The chemical problem at this site is one of mixed surfaces: a helix and a neighboring strand set hydrophobic side chains among charged ones and exposed backbone groups, and a binder has to accommodate them all. The target is a bacterial protein of the EsaB/YukD family, and the binder is a helical minibinder of 93 residues. Nothing here is measured in a lab; every structure and every effect comes from computational prediction.

Target sequence: MMDKETAIVEFEMVKKKLCVDIEVPINISADELVKSLNIAYSLGIETANPRNCFIQAENPIALLKGNRLLKDFGIHNGSILRYTK

Starting binder: SFSKKQEKELEEVLKFLKEKGVSEEIAELFIEVAELFAKQFPGAFRLFMSVIENYVRGAIEYLKKNGESGTEALNKLVKEMLEERKENLLKSQ

Predicted starting complex, target first:
Amino acid sequence: MMDKETAIVEFEMVKKKLCVDIEVPINISADELVKSLNIAYSLGIETANPRNCFIQAENPIALLKGNRLLKDFGIHNGSILRYTK
Amino acid sequence: SFSKKQEKELEEVLKFLKEKGVSEEIAELFIEVAELFAKQFPGAFRLFMSVIENYVRGAIEYLKKNGESGTEALNKLVKEMLEERKENLLKSQ
Repeated sequence: MMDKETAIVEFEMVKKKLCVDIEVPINISADELVKSLNIAYSLGIETANPRNCFIQAENPIALLKGNRLLKDFGIHNGSILRYTK
Repeated sequence: SFSKKQEKELEEVLKFLKEKGVSEEIAELFIEVAELFAKQFPGAFRLFMSVIENYVRGAIEYLKKNGESGTEALNKLVKEMLEERKENLLKSQ
């Protein structure tokens, strides 16, 4: 069996009123995801301050931060990532 | 430089950009920005590739709804987006 490397998730940028489907790697850390999305979507997060370096998740409900892998948070096809600021 | 997997993913996006009418000049800028991104976020390279493709699709749809035809406006939007990402990547090094 081959391990699933990516998941198709919804990424909601609440203040931009933008919701997109994206393919995310699930074998990267939450920190790497947050920092990469910050650059990829120009979110303006001050990632040097760990208090700002997170993204909300739904399905399952989680706060994505730190060095745990996305797959270890349970992120899978159909999960929702939400940036509320 | 890119890994073999990243080179394959990059080539797919370059083909997509050509099909949509993105100029060679802007494709070269994309390669430069993709390399900067891959250096900082090697595990998220495919994510960035999909972001670029989705931006281009959204830009085409936006321009169509605003009565724009041809590729000049598309290339301007894509160039501006890539230059912004490049600046952000250089600041974060």

In the starting model, binder F37 and F41 rest on the target helix around S36 and I39. From the binder's third helix, R46 pairs with target E23, L47 contacts target I22 and L37, F48 meets target A40, and V51 covers target A40 and Y41. From its fourth helix, E84, R85 and L89 reach target S42, A40 and I39, respectively. Mutations are always in the binder, and each variant is compared with its parent, the best design up to that point.

P42F+R46Y changes a loop proline that grazes target E32 and the arginine that forms a salt bridge with target E23. The pair is predicted to be severely damaging, and no reliable pose emerges. Losing the charge pair or the proline's hold on the loop could each explain this.

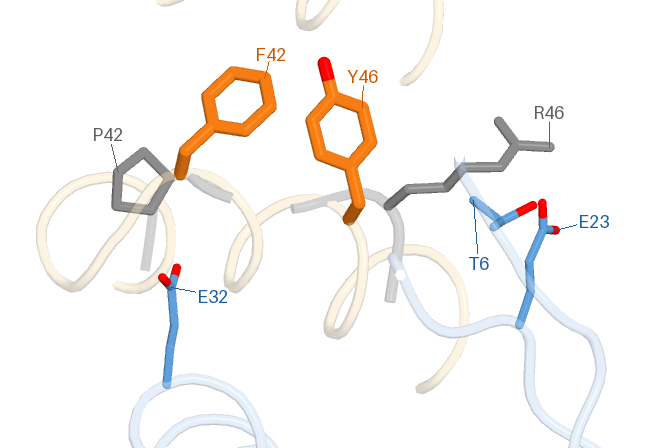
P42F+R46Y laid onto the parent's pose near target T6, E23 and E32, with old side chains gray, new ones orange and target residues blue. The close-ups each come from a single predicted structure, whose polar contacts are dashed; the description keeps to bonds found in a majority of the models.

L47M+F48K replaces the leucine against target I22 and L37 and the phenylalanine against target A40. Predicted binding is far weaker. The model cannot place the binder with confidence; a lysine charge in a hydrophobic patch is a plausible cause, though the methionine may contribute.

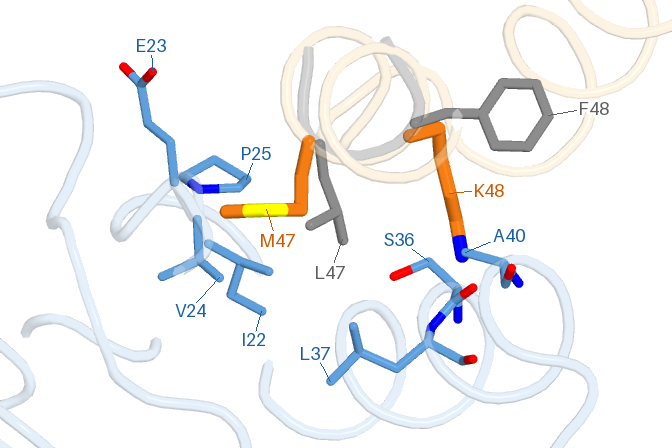
L47M+F48K laid onto the parent's pose, with target I22 to P25, S36, L37 and A40.

F48K+R85I alters two neighbors of target A40, the ring that leans on it and the arginine that hydrogen-bonds to its backbone. The calculation strongly disfavors it, again with no dependable pose. The shared F48K is suspect, but it is not tested alone, and isoleucine also removes a hydrogen-bond donor.

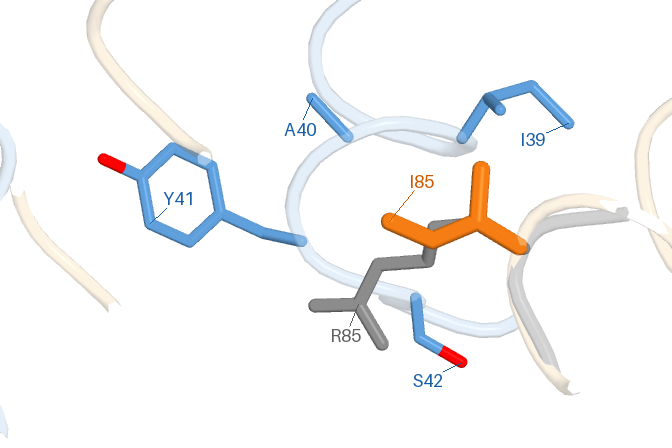
R85I, with the variant laid onto the parent's pose, beside target I39 to S42.

G43E+N88Y changes a loop glycine lying lightly against target P25, I28 and E32, and an asparagine at the fringe of target I39 and S42. This is expected to be a weaker binder. E43 now contacts target I28, and Y88 rests on and hydrogen-bonds to target S42. These gains may be outweighed by lost glycine flexibility or by an acid placed near target E32.

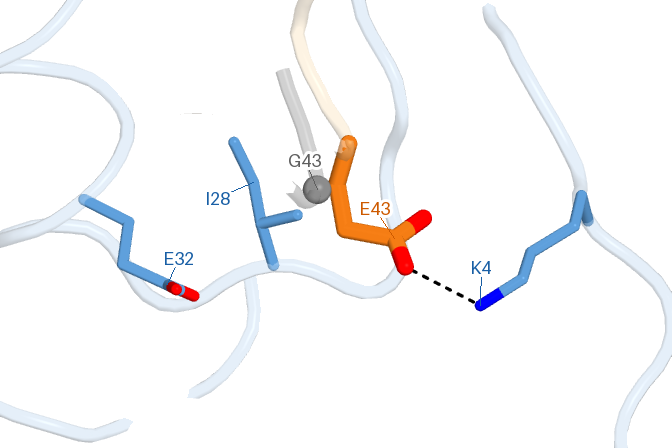
G43E with target K4, I28 and E32.

F41Y+F48W enlarges the ring on target K35, S36 and I39 and the ring on target A40. The combination is predicted to be harmful. Both keep their partners, and binder N54 gains a hydrogen bond to the backbone of target D21, so the contacts do not explain the loss.

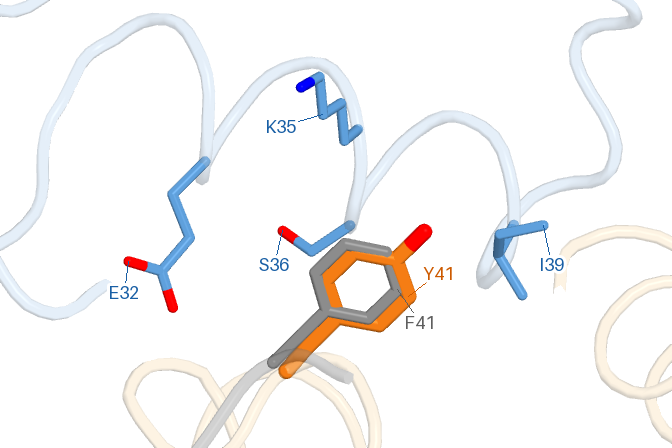
F41Y with target E32, K35, S36 and I39.

F37L+E84K replaces the ring on target S36 and I39 and the glutamate that hydrogen-bonds to target S42. Predicted binding is much weaker, and the pose becomes uncertain. Reduced hydrophobic cover and the charge reversal are both candidates.

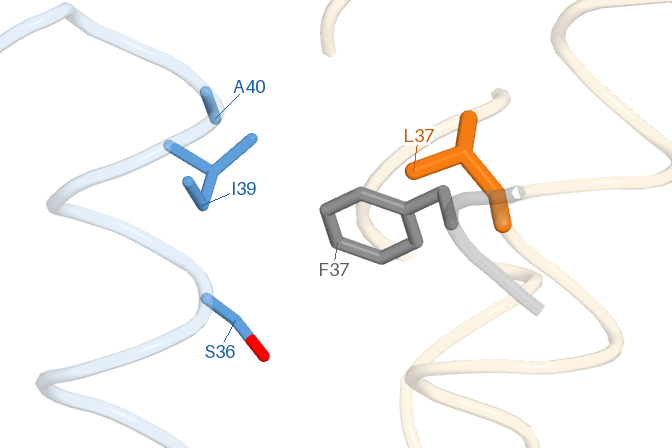
F37L with target S36, I39 and A40.

R85Y changes only the arginine bonded to the backbone of target A40. It is disfavored by the calculation. Tyrosine keeps that bond and adds packing on A40, and binder S50 and N54 gain backbone bonds to the target strand. However, binder F37 loses target I39 and binder F48 loses target A40, suggesting that the rigid ring shifts its neighbors.

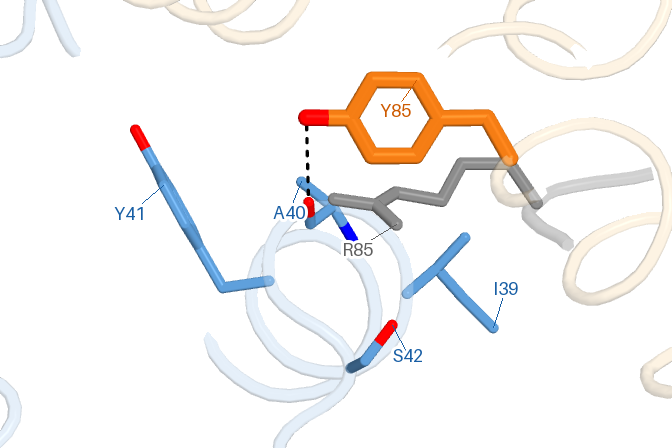
R85Y with target I39 to S42.

Y55E+M81F changes two residues with no steady target contact. The pair is predicted to be advantageous and becomes the parent. E55 stays clear of the target and F81 only brushes target A40, while binder F48 leaves that residue. Binder S50 and N54 now hydrogen-bond to the backbone of target E23 and D21. The binder may be seated better, but those bonds also appear with R85Y, so they are not a full explanation, and neither mutation can be credited alone.

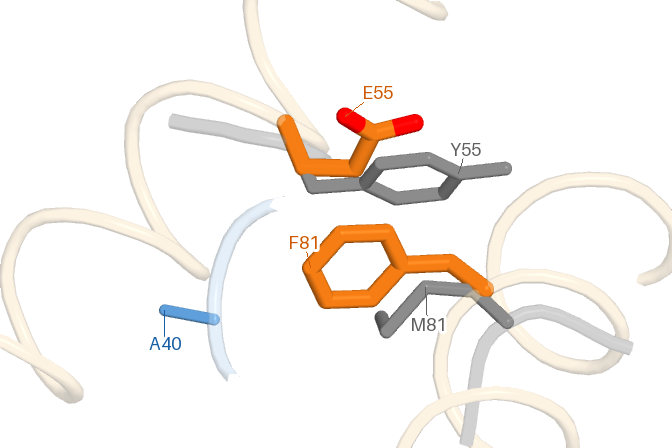
Y55E+M81F with target A40.

E7L replaces a first-helix glutamate that lies away from the target. It is predicted to be tolerated, with no real gain, so the parent stays. The leucine makes no contact either, and new packing of binder N88 on target I39 has little apparent effect.

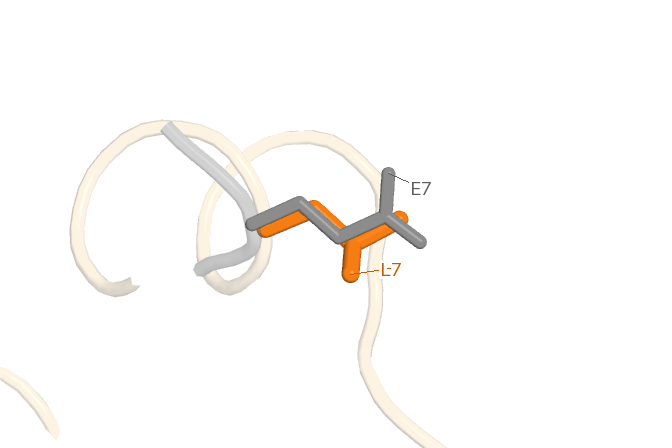
E7L, with no target residue close enough to draw.

R46H+L89N changes the salt-bridge partner of target E23 and the leucine on target I39. Predicted binding is weaker. Histidine hydrogen-bonds to E23 without the salt bridge, and asparagine hardly reaches I39. The strand bonds from binder S50 and N54 also disappear. Either the lost charge pair or the lost hydrophobic contact could be responsible.

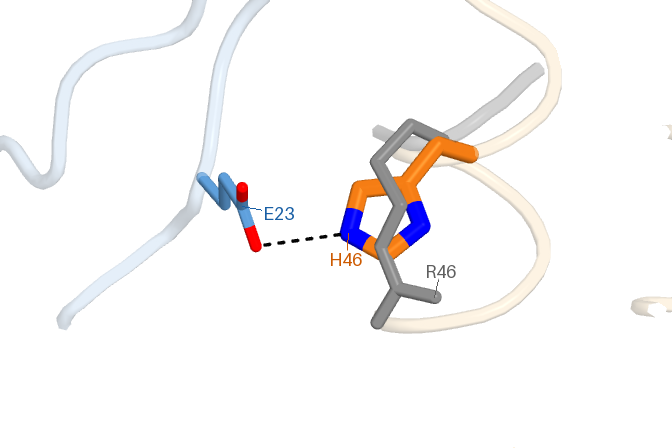
R46H with target E23.

V51Y enlarges the valine on target A40 and Y41. The mutation is predicted to be damaging. Tyrosine retains both contacts and adds a bond to the A40 backbone, but binder E84 loses its bond to target S42. The ring probably needs more room than this spot offers.

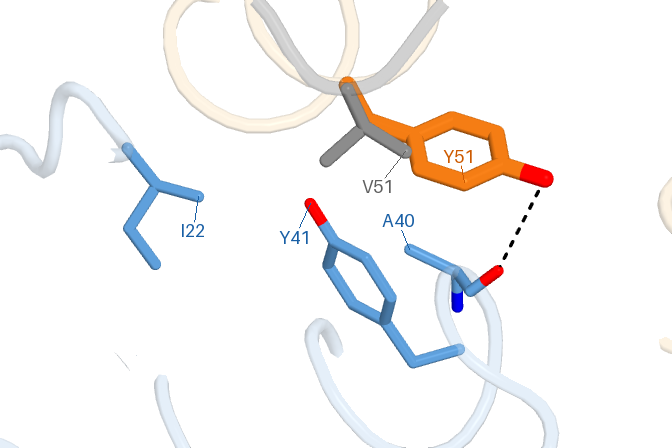
V51Y with target I22, A40 and Y41.

L89P replaces the fourth-helix leucine on target I39. This is expected to be a much weaker binder. Proline still touches I39, as does binder L90 now, but binder E84 and N88 both lose hydrogen bonds to target S42. Proline lacks the backbone NH that a helix needs and likely distorts this segment.

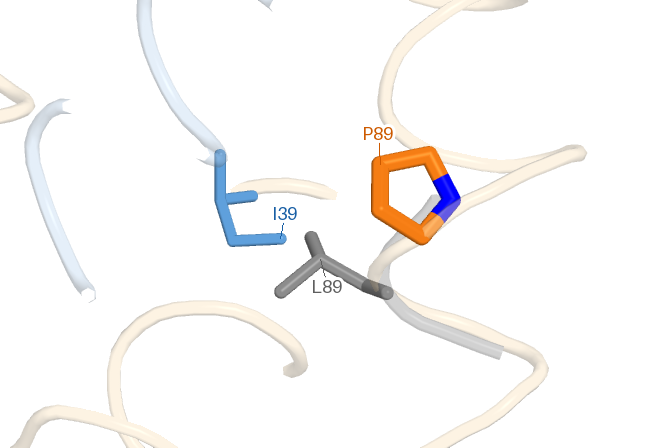
L89P with target I39.

S23D+S69T changes two binder loop serines that have no lasting contact with the target. The pair is predicted to be harmless but no improvement, and it is not kept. Both new residues remain off the interface, which fits the neutral result.

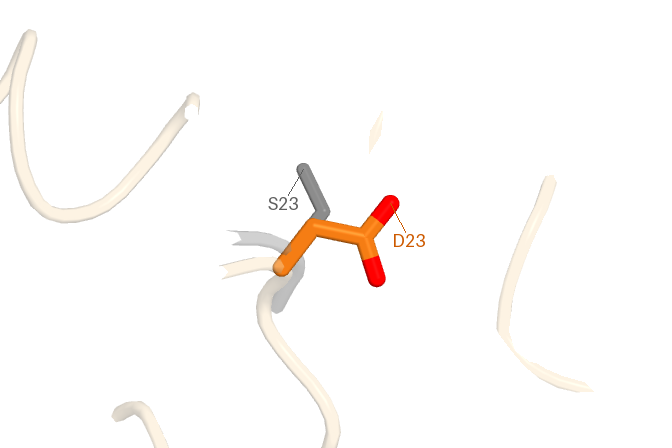
S23D, with no target residue close enough to draw.

V51T puts a hydroxyl in place of one methyl on the valine against target A40 and Y41. The calculation disfavors it. Threonine keeps these partners, but binder G43 loses its backbone bond to target E32, L47 loses target V24, and S50 loses its bond to target E23. Taken with V51Y, this suggests a position that needs to be both compact and nonpolar.

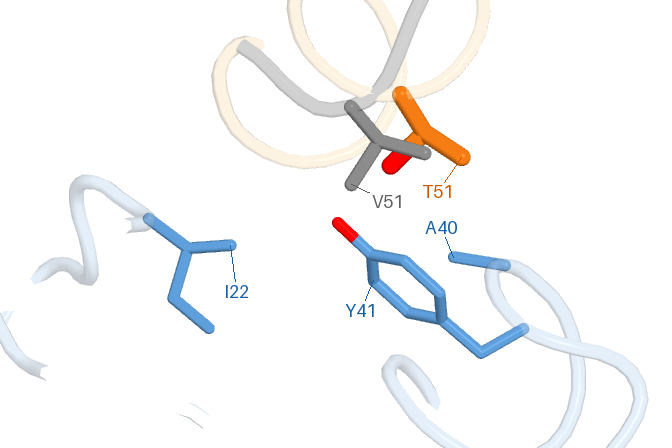
V51T with target I22, A40 and Y41.

R85N shortens the side chain bonded to the backbone of target A40. Predicted binding is far stronger, and this variant becomes the parent. Asparagine keeps the bond, binder E84 gains packing on target S42, and binder N88 both contacts target I39 and bonds to its backbone. A short donor probably lets the fourth helix settle closer than arginine or tyrosine allows, whereas isoleucine offers no such bond.

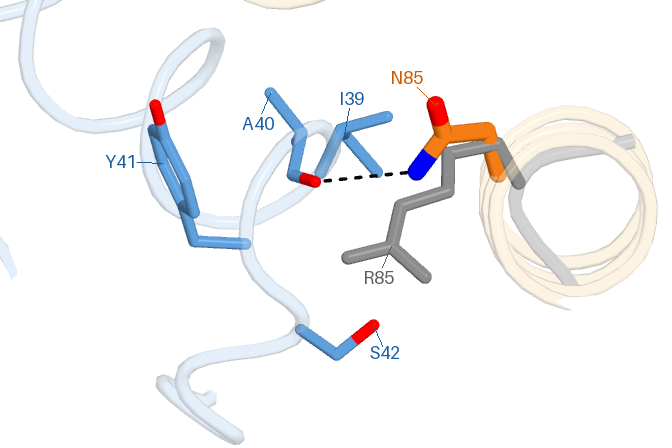
R85N with target I39 to S42.

F81L+N85L replaces the ring that skims target A40 and the asparagine bonded to its backbone. The pair is predicted to be very harmful. L81 loses touch with the target, and L85 lies on A40 without a hydrogen bond. Binder F37 also loses target I39, and E84 its packing on target S42. This fits a need for a polar donor at binder position 85, although F81L may share the blame.

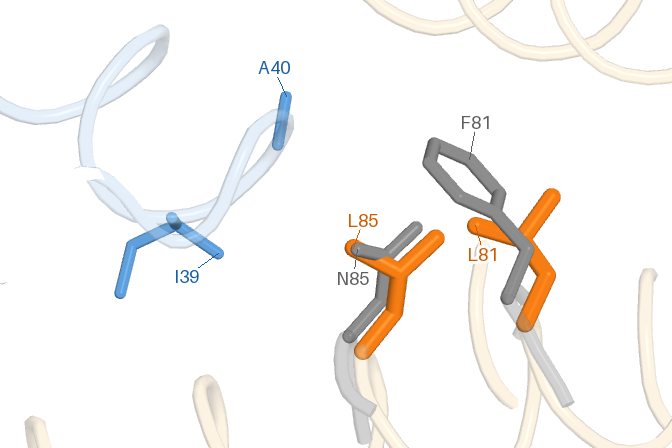
F81L+N85L with target I39 and A40.

N54V replaces the asparagine that hydrogen-bonds to the backbone of target D21. It is predicted to be helpful and is carried forward as the parent. Valine gives up the bond and packs against target V20. A hydrophobic contact may be worth more here than a hydrogen bond that competes with water.

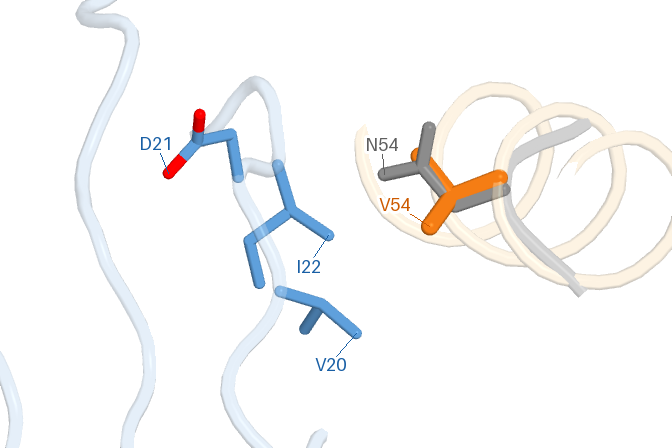
N54V with target V20, D21 and I22.

F41Q+E84Q changes the ring on target K35, S36 and I39 and the glutamate that contacts and bonds to target S42. Predicted binding is about the same, and the parent is retained. Q41 lies against target E32 and K35 and bonds to target S36, while Q84 only grazes S42. Binder Q40 picks up target I39, and binder G43 loses its bond to target E32. Gains and losses may roughly cancel.

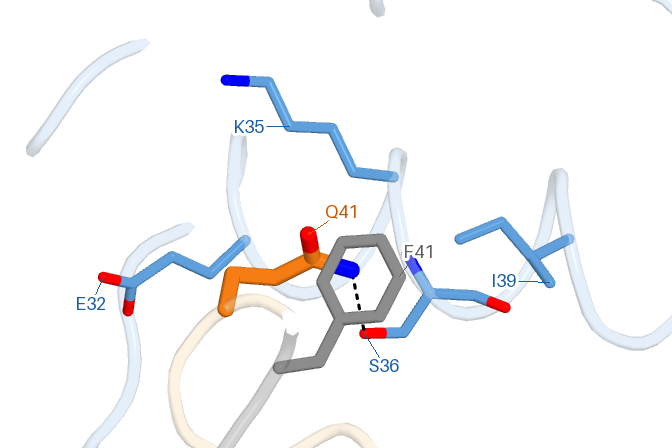
F41Q with target E32, K35, S36 and I39.

The best design overall carries N54V+Y55E+M81F+R85N. It has a confidently modelled interface and is expected to be a far stronger binder than the start.

Final binder: SFSKKQEKELEEVLKFLKEKGVSEEIAELFIEVAELFAKQFPGAFRLFMSVIEVEVRGAIEYLKKNGESGTEALNKLVKEFLEENKENLLKSQ

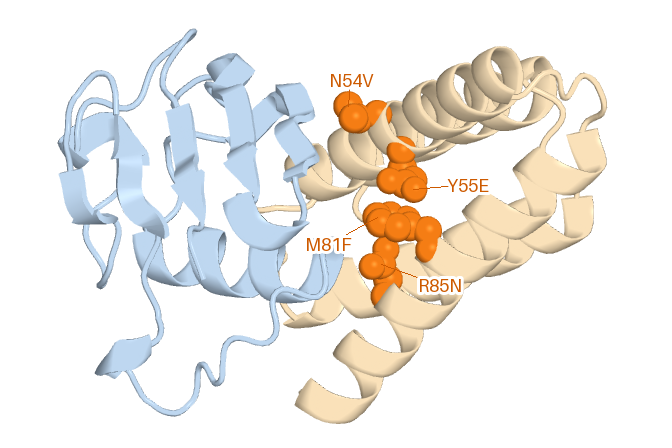
The final complex, with the target pale blue, the binder pale orange and side chains that differ from the start as orange spheres.

The predictions favor hydrophobic cover along the target helix and strand: binder F37 and L89 on target I39, L47 on target V24 and L37, and compact nonpolar side chains at binder 51 and 54, facing target A40, Y41 and V20. Polar contacts complete the modelled interface, with binder R46 and S50 at target E23, the G43 backbone at target E32, and E84 and N88 around target I39 and S42. At binder 85 they favor a short polar side chain, asparagine, although its own bond to target A40 is not a steady feature of the final model. Binder 41 and 84 tolerate glutamine when changed together, and the distant positions tried at 7, 23 and 69 matter little.

The calculation argues against tyrosine at binder 51 or 85, threonine at 51 and proline at 89. With less certainty, because they appear only in pairs, it also argues against lysine at 48, aliphatic residues at 85 and giving up the R46 salt bridge. Added contacts alone are a poor guide, so each mutation is best judged by how its neighbors sit on the target as well.